# Mutations at the interface between a minibinder and TolA

The target is the cell envelope biogenesis protein TolA from Pseudomonadota, or possibly one domain of it. Its binding site is mostly helical, with hydrophobic patches set among acidic and basic side chains.

Target sequence: MPNFKLQSIFLAVGIVASTTLLAQGLPKAEYKAGQQVVADDYKAAKAQCDALSGNAKDICVVDAKAGRNVAKANLEANYQPTEKNHYKARLTKAEGDYDMAKERCSEKAGNAKDVCVKEAKSLEVTAKADAKVQMQTRAANKESRETTQDARKDAAEDKTTAAYALAKEKCDAMAGVAKDTCVSEAKVKFGK

Starting 64-residue minibinder: MIEQLSPEKRRLFQVLVAPADEDSPWSADPNSPEAVAYGDELIAGAGALAIRFLFERLLRQDRA

Modelled complex:
Amino acid sequence: MPNFKLQSIFLAVGIVASTTLLAQGLPKAEYKAGQQVVADDYKAAKAQCDALSGNAKDICVVDAKAGRNVAKANLEANYQPTEKNHYKARLTKAEGDYDMAKERCSEKAGNAKDVCVKEAKSLEVTAKADAKVQMQTRAANKESRETTQDARKDAAEDKTTAAYALAKEKCDAMAGVAKDTCVSEAKVKFGK
Amino acid sequence: MIEQLSPEKRRLFQVLVAPADEDSPWSADPNSPEAVAYGDELIAGAGALAIRFLFERLLRQDRA
């Protein structure tokens, strides 16, 4: 059940994917290896909790579950890198951090406990709100960037076409070899 | 911190603790100084307990 063979697969795949990985997800072999690590890590972490009792055990279990959930969500977002999955991963982290923080509040009583829980909730709400802003901002920026790039490409093509047409027209004042040379130079200058 | 992990475990840590996106320094080169600094920043950040827990477990696997 050791992960050492799967680790070798990660190394080989990492070499291949250097330049286009931003738009594409992890190779399936890396995804499967990551799933196995998450499962093995959770099993080991949970087993360590069995040696504890009371509040310490409760904290240990909450931490193990939060860590598993966060790692699973991040792995999914890396395998299928959609803005929806990135958003879900950030939500899962905010929820896990809340769960871990809230469980630690159980050591307190009265107003101190209520403040502890409200502080954890405030951080969770903030993290979720920031995640939503980030998702919406990234989606808007992607659309704007694509639109701008298309417009700039079209403009550059139009400008080059017009400049070439002008250069060719100036060649028409010449004759023979001089005209042919003029046209050839214009084609090179404007990539025609 | 994450330099203590083998290259294989370092890559695995990165994919489990943060989504790859166009702003992530690990997307281009997971072993670059920028990617290492980013991973260390994630470990040091507020609310990073689950990330530190994962890091410690991966480190133990390297030592075993």

All structures and changes in binding described here are computational predictions, not experimental observations.

In the starting design, the binder's first helix lies against target L26, V37, V38 and L75. The end of this helix and the following loop make backbone hydrogen bonds to target N74 and N78, and acidic loop residues pair with target R138 and R145. The third helix reaches target D41 and M100. Each step mutates the baseline, meaning the best binder so far, and is compared with it.

## Step 1: L to H at position 16, E to Q at position 22

Binder L16, in the first helix, rests against target V38, A71 and L75 and hydrogen-bonds through its backbone to N74. Binder E22, in the loop, forms a salt bridge with target R145. Mutating both is predicted to be harmful, and the baseline stays.

The variant has no reliable modelled placement. A polar ring in a hydrophobic patch and the loss of a charge are both plausible causes.

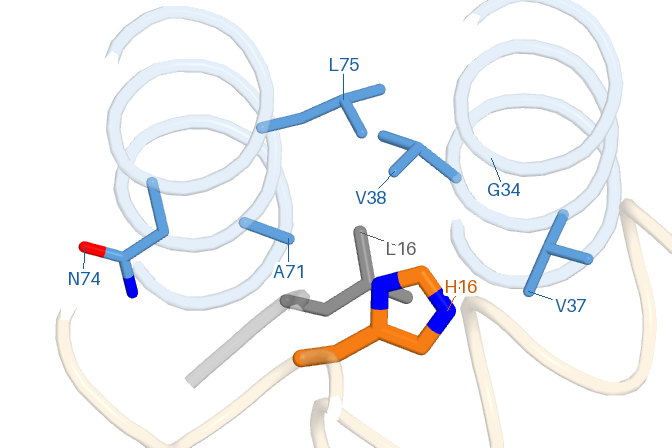
L to H at position 16 on the baseline pose, with the old side chain gray, the new one orange and target residues, including V38, A71 and L75, blue. Only one of the repeated predictions is pictured each time, with dashes for its possible hydrogen bonds; the discussion ignores those that don't recur across predictions.

## Step 2: V to H at position 15, P to M at position 19

In the first helix, binder V15 contacts target L26, and its backbone bonds to N78. The binder's loop residue P19 lies against target A77 and H86. The pair is predicted to diminish binding and is dropped.

The new contacts are uncertain. Histidine may suit the nonpolar contact poorly, and replacing proline may loosen the loop.

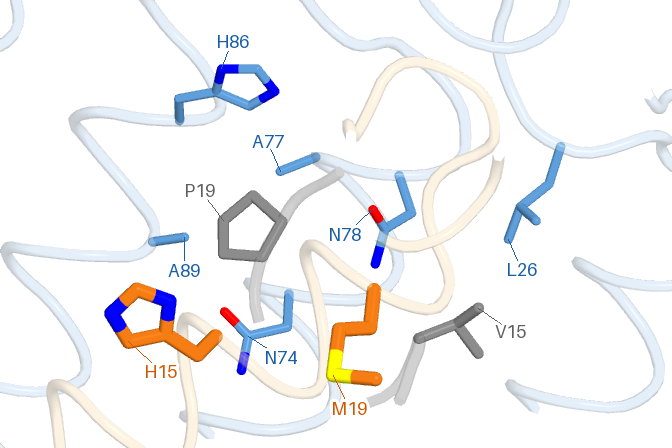
V to H at position 15 and P to M at position 19, laid onto the baseline pose near target L26, A77, N78 and H86.

## Step 3: A to P at position 18

The backbone of binder A18, just past the first helix, hydrogen-bonds to target N78. Proline here is predicted to be harmful, so alanine remains.

No dependable pose emerges. Proline lacks an amide hydrogen and restricts backbone angles, either of which could disturb the bond to target N78.

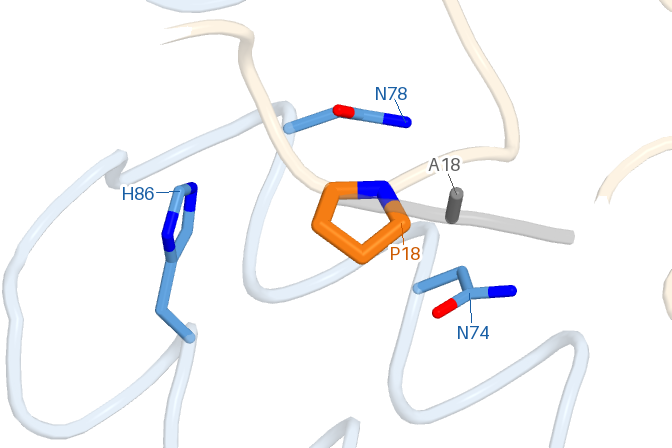
A to P at position 18, with target N74, N78 and H86.

## Step 4: V to Q at position 15, A to Y at position 50

Binder V15 meets target L26 and N78, while binder A50, in the third helix, sits against target M100. Together the mutations are predicted to diminish binding, and neither is kept.

The variant cannot be placed with confidence. Glutamine may be too polar for position 15, or the rigid tyrosine ring may fit poorly at 50, but their effects cannot be separated.

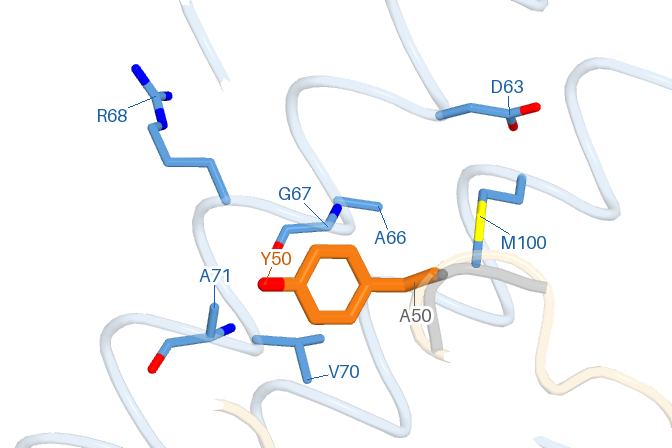
A to Y at position 50, overlaid on the baseline pose beside target D63, G67 and M100.

## Step 5: L to F at position 16, A to L at position 28

Binder L16 occupies the patch formed by target V38, A71 and L75, whereas the binder's loop residue A28 only grazes target S18. This combination is predicted to be harmful and is set aside.

The binding geometry is unresolved. Phenylalanine preserves hydrophobic character, so shape may also matter at position 16, although the mutation at 28 could be responsible.

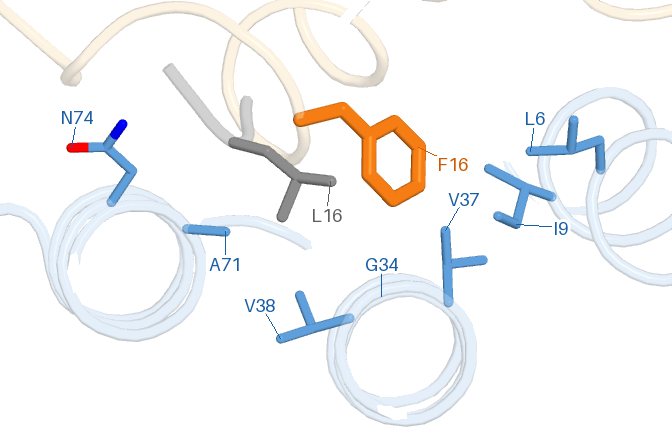
L to F at position 16, among target V37, V38, A71 and N74.

## Step 6: Q to F at position 14, A to Q at position 48

Neither binder Q14, in the first helix, nor A48, in the loop before the third helix, has a persistent target contact. The mutations are predicted to boost binding, and both enter the baseline.

Binder F14 brushes target N78, and binder Q48 brushes target D63. The pose shifts, giving binder L49 a backbone hydrogen bond to target D63 and bringing binder R57 against target D40. The benefit may come from this repositioning, but neither mutation can be credited alone.

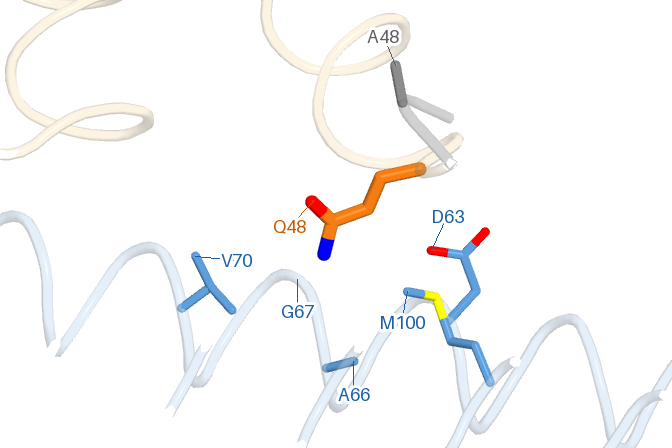
A to Q at position 48, with the earlier binder laid onto the new pose near target D63, A66 and M100.

## Step 7: L to G at position 49

At the start of the third helix, binder L49 leans on target D63 and bonds to it through the backbone. Glycine is predicted to be helpful and is carried forward.

The backbone bond survives, and binder R57 trades contact with target D40 for A44. Removing the nonpolar side chain may let the helix end settle more comfortably beside the aspartate.

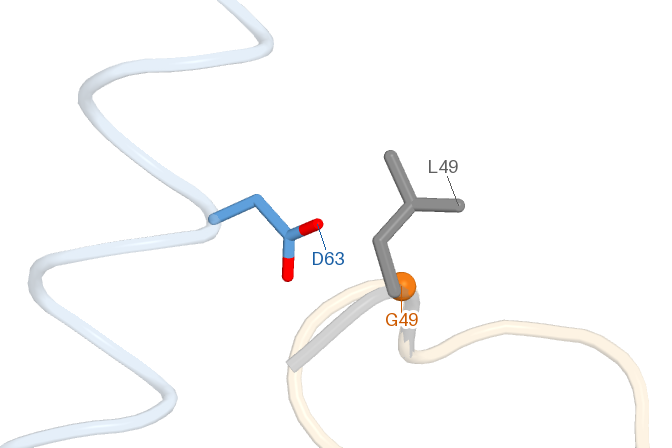
L to G at position 49, beside target D63.

## Step 8: F to S at position 14, D to E at position 21

Binder F14 lightly contacts target N78, and the binder's loop residue D21 forms salt bridges with target R90 and R138. These mutations are predicted to diminish binding sharply, leaving the baseline in place.

The new residues retain those contacts, but the pose moves. Binder D23 loses its salt bridge to target R138, and binder Q48 parts from target D97 and M100. The longer glutamate may displace the acidic loop, though losing the ring at 14 may also matter.

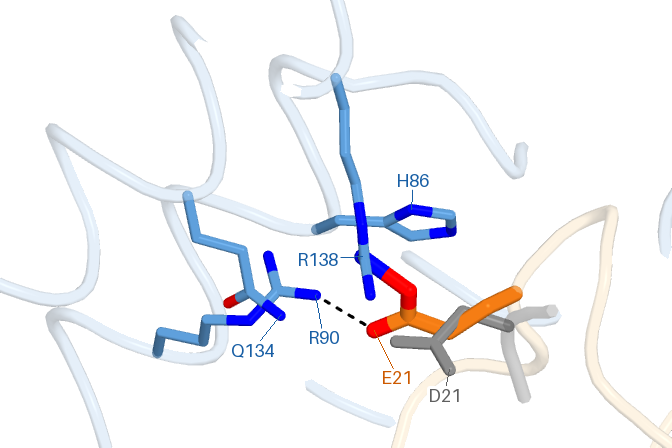
D to E at position 21, with target H86, R90, Q134 and R138.

## Step 9: L to P at position 54

Binder L54 lies within the third helix, against target D41. The mutation is predicted to be very harmful and is not retained.

Proline scarcely reaches target D41, and binder L16, Q48 and F53 lose contact with target V38, M100 and A44, respectively. Such scattered losses suggest that proline distorts the helix and alters how the whole binder sits.

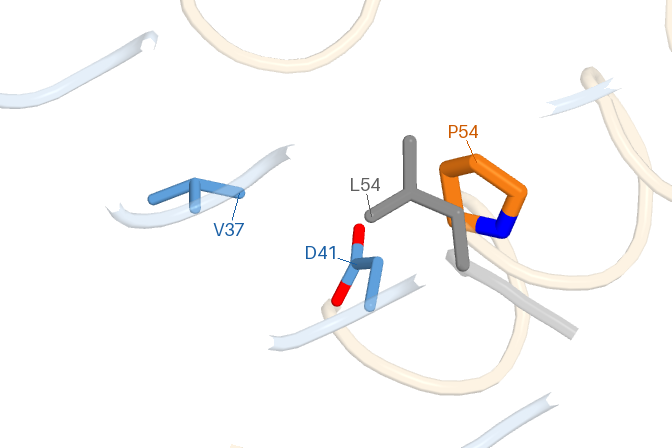
L to P at position 54, near target V37 and D41.

## Step 10: L to F at position 12, V to M at position 15

In the baseline's first helix, L12 skims target G34 and V37, and binder V15 touches target L26 and N78. Enlarging both is predicted to be harmful, so the baseline holds.

Binder F12 covers target A33, G34 and V37, and binder M15 adds target E30. Some contacts form elsewhere, but the losses include binder L16 with target V38 and binder L54 with target D41. The added bulk may improve local packing at the expense of the overall fit.

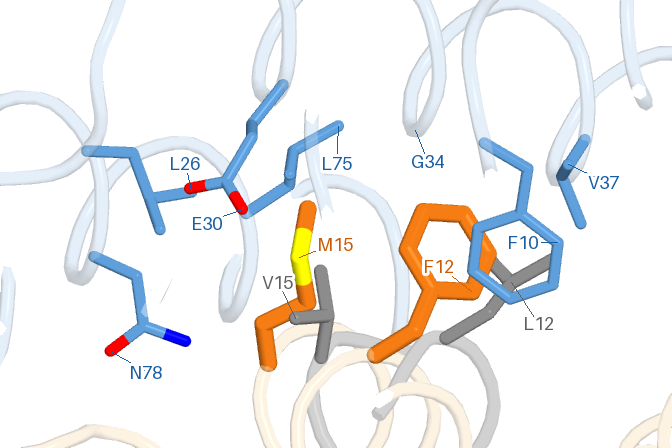
L to F at position 12 and V to M at position 15, with target L26, E30, G34 and V37.

## Step 11: A to R at position 50

Binder A50 now makes only glancing contact with target D63 and G67. Arginine is predicted to be harmless but offers no clear gain, and it is not adopted.

Binder R50 lies against target D63, and binder P19 gains contact with target A77, while binder Q48 lets go of target D97 and M100. These changes may roughly cancel. There appears to be room at position 50 for a long, flexible side chain.

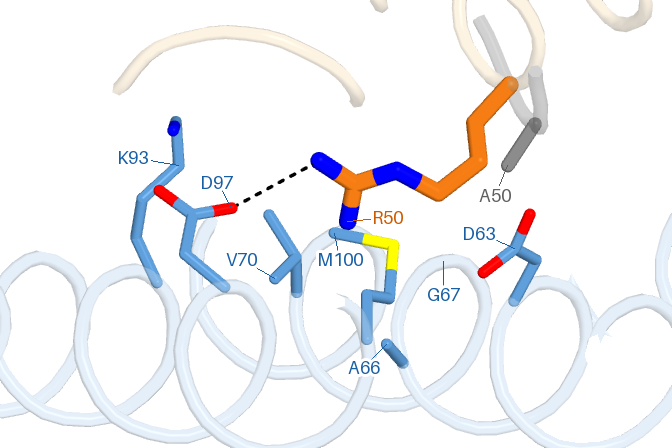
A to R at position 50, with target D63, G67, D97 and M100.

## Step 12: R to M at position 11, L to K at position 54

Binder R11, in the first helix, forms a salt bridge with target E30, and binder L54 touches target D41. The pair is predicted to diminish binding greatly and is discarded.

Binder M11 contacts target L21, as do binder A20 and W26, and binder K54 forms a salt bridge with target D41. Binder L16 loses target V38, and binder F53 loses target Q48. The new charge pair may not repay the loss of the old one, or leucine may be needed to seat the third helix.

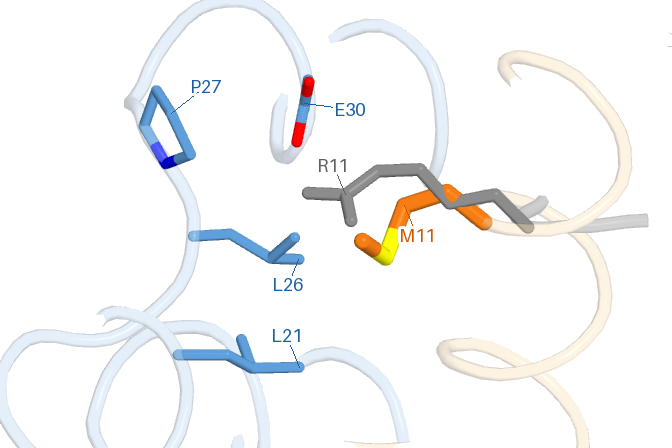
R to M at position 11, near target L21, L26 and E30.

## Step 13: R to W at position 57

In the third helix, binder R57 lies along target D41 and A44 and forms a salt bridge with the former. Tryptophan is predicted to leave binding about the same, so the baseline keeps arginine.

The ring spreads over target V37, D40 and D41. Its broad surface probably compensates for the missing salt bridge.

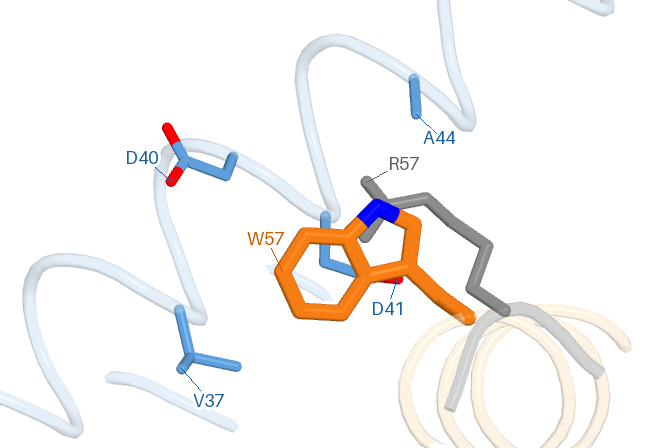
R to W at position 57, with target V37, D40, D41 and A44.

## Step 14: G to D at position 47, Q to I at position 48

In the loop before the third helix, binder G47 grazes target M100 and R104. Binder Q48 hydrogen-bonds to target D97 and rests on M100. The two mutations are predicted to be helpful and join the baseline.

Binder I48 nestles against target A66, K93 and G96. Binder D47 makes a backbone hydrogen bond with target R104, although it approaches the like charge of D97. Farther away, binder A20 and D21 gain contact with target L21 and H86, respectively, and binder E22 pairs with target R138. The added packing and bonding plausibly outweigh any repulsion.

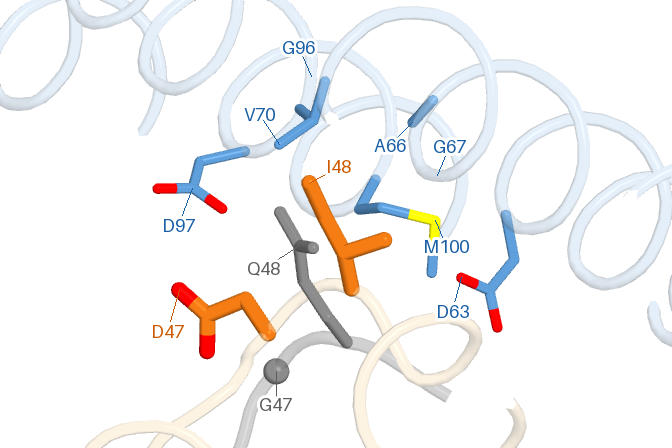
G to D at position 47 and Q to I at position 48, with target A66, G96, D97 and M100.

## Step 15: I to Q at position 48

Binder I48 contacts target A66, K93 and G96. Restoring glutamine while keeping binder D47 is predicted to diminish binding, so isoleucine stays.

Glutamine finds no lasting partner. Binder D47 loses its bond to target R104, and binder L12 and D21 separate from target V37 and H86, respectively. This single mutation isolates a contribution from isoleucine, whose branched, nonpolar side chain probably anchors the loop.

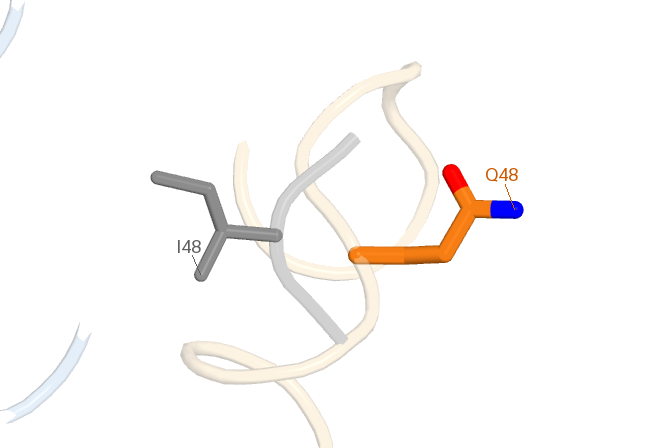
I to Q at position 48, with the earlier binder laid onto the new pose and no target residue near enough to draw.

## Step 16: E to H at position 8, R to V at position 57

Binder E8, in the first helix, touches target F10, while binder R57 pairs with target D41 and contacts A44. The combination is predicted to be strongly harmful, and the baseline is unchanged.

In a shifted pose, binder H8 meets target E30, and binder V57 touches target D41 without a salt bridge. The binder's loop loses contacts with target L21 and H86. Valine offers neither arginine's charge nor tryptophan's surface, which could explain the result, but histidine may share the responsibility.

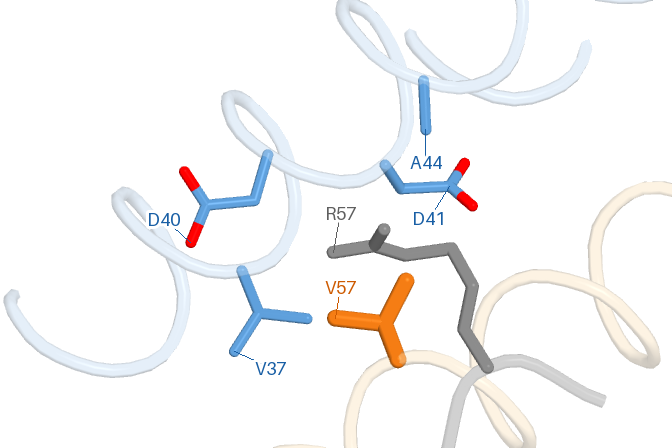
R to V at position 57, with target V37, D40, D41 and A44.

## The final design and what the predictions favor

The best design is the one from step 14: MIEQLSPEKRRLFFVLVAPADEDSPWSADPNSPEAVAYGDELIAGADIGAIRFLFERLLRQDRA

It carries Q to F at position 14, G to D at position 47, A to I at position 48 and L to G at position 49. Together these are predicted to boost binding greatly over the start, with a confidently modelled interface.

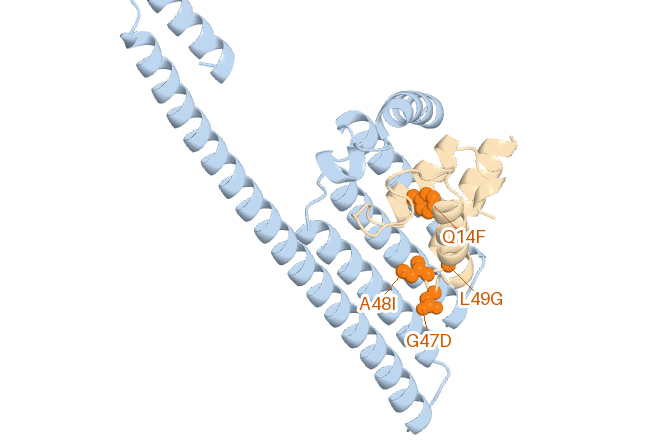
The final complex, with the target pale blue, the binder pale orange and side chains that differ from the start as orange spheres.

Along the binder's first helix, the predictions favor moderately sized aliphatic residues at 12, 15 and 16, facing target L26, V37, V38 and L75, and arginine at 11 opposite target E30. They also favor a backbone at binder positions 15 to 20 that can hydrogen-bond to target N74 and N78, followed by acidic residues at 21 to 23 near target R90 and R138. Most of these preferences rest on modelled contacts and paired mutations, so they are tentative for any one position.

Single mutations give firmer support for isoleucine at 48, against target A66, K93 and G96, and for glycine at 49, beside target D63. Binder F53 and L54 supply packing around target D41. Position 50 accepts alanine or arginine, and position 57 accepts arginine or tryptophan.

The predictions disfavor proline at 18 or 54 and, less certainly, polar or larger residues at 15 and 16, a longer acid at 21 and a short side chain at 57. A new local contact is not enough on its own, since several variants gain one, lose packing elsewhere and are predicted to bind less well.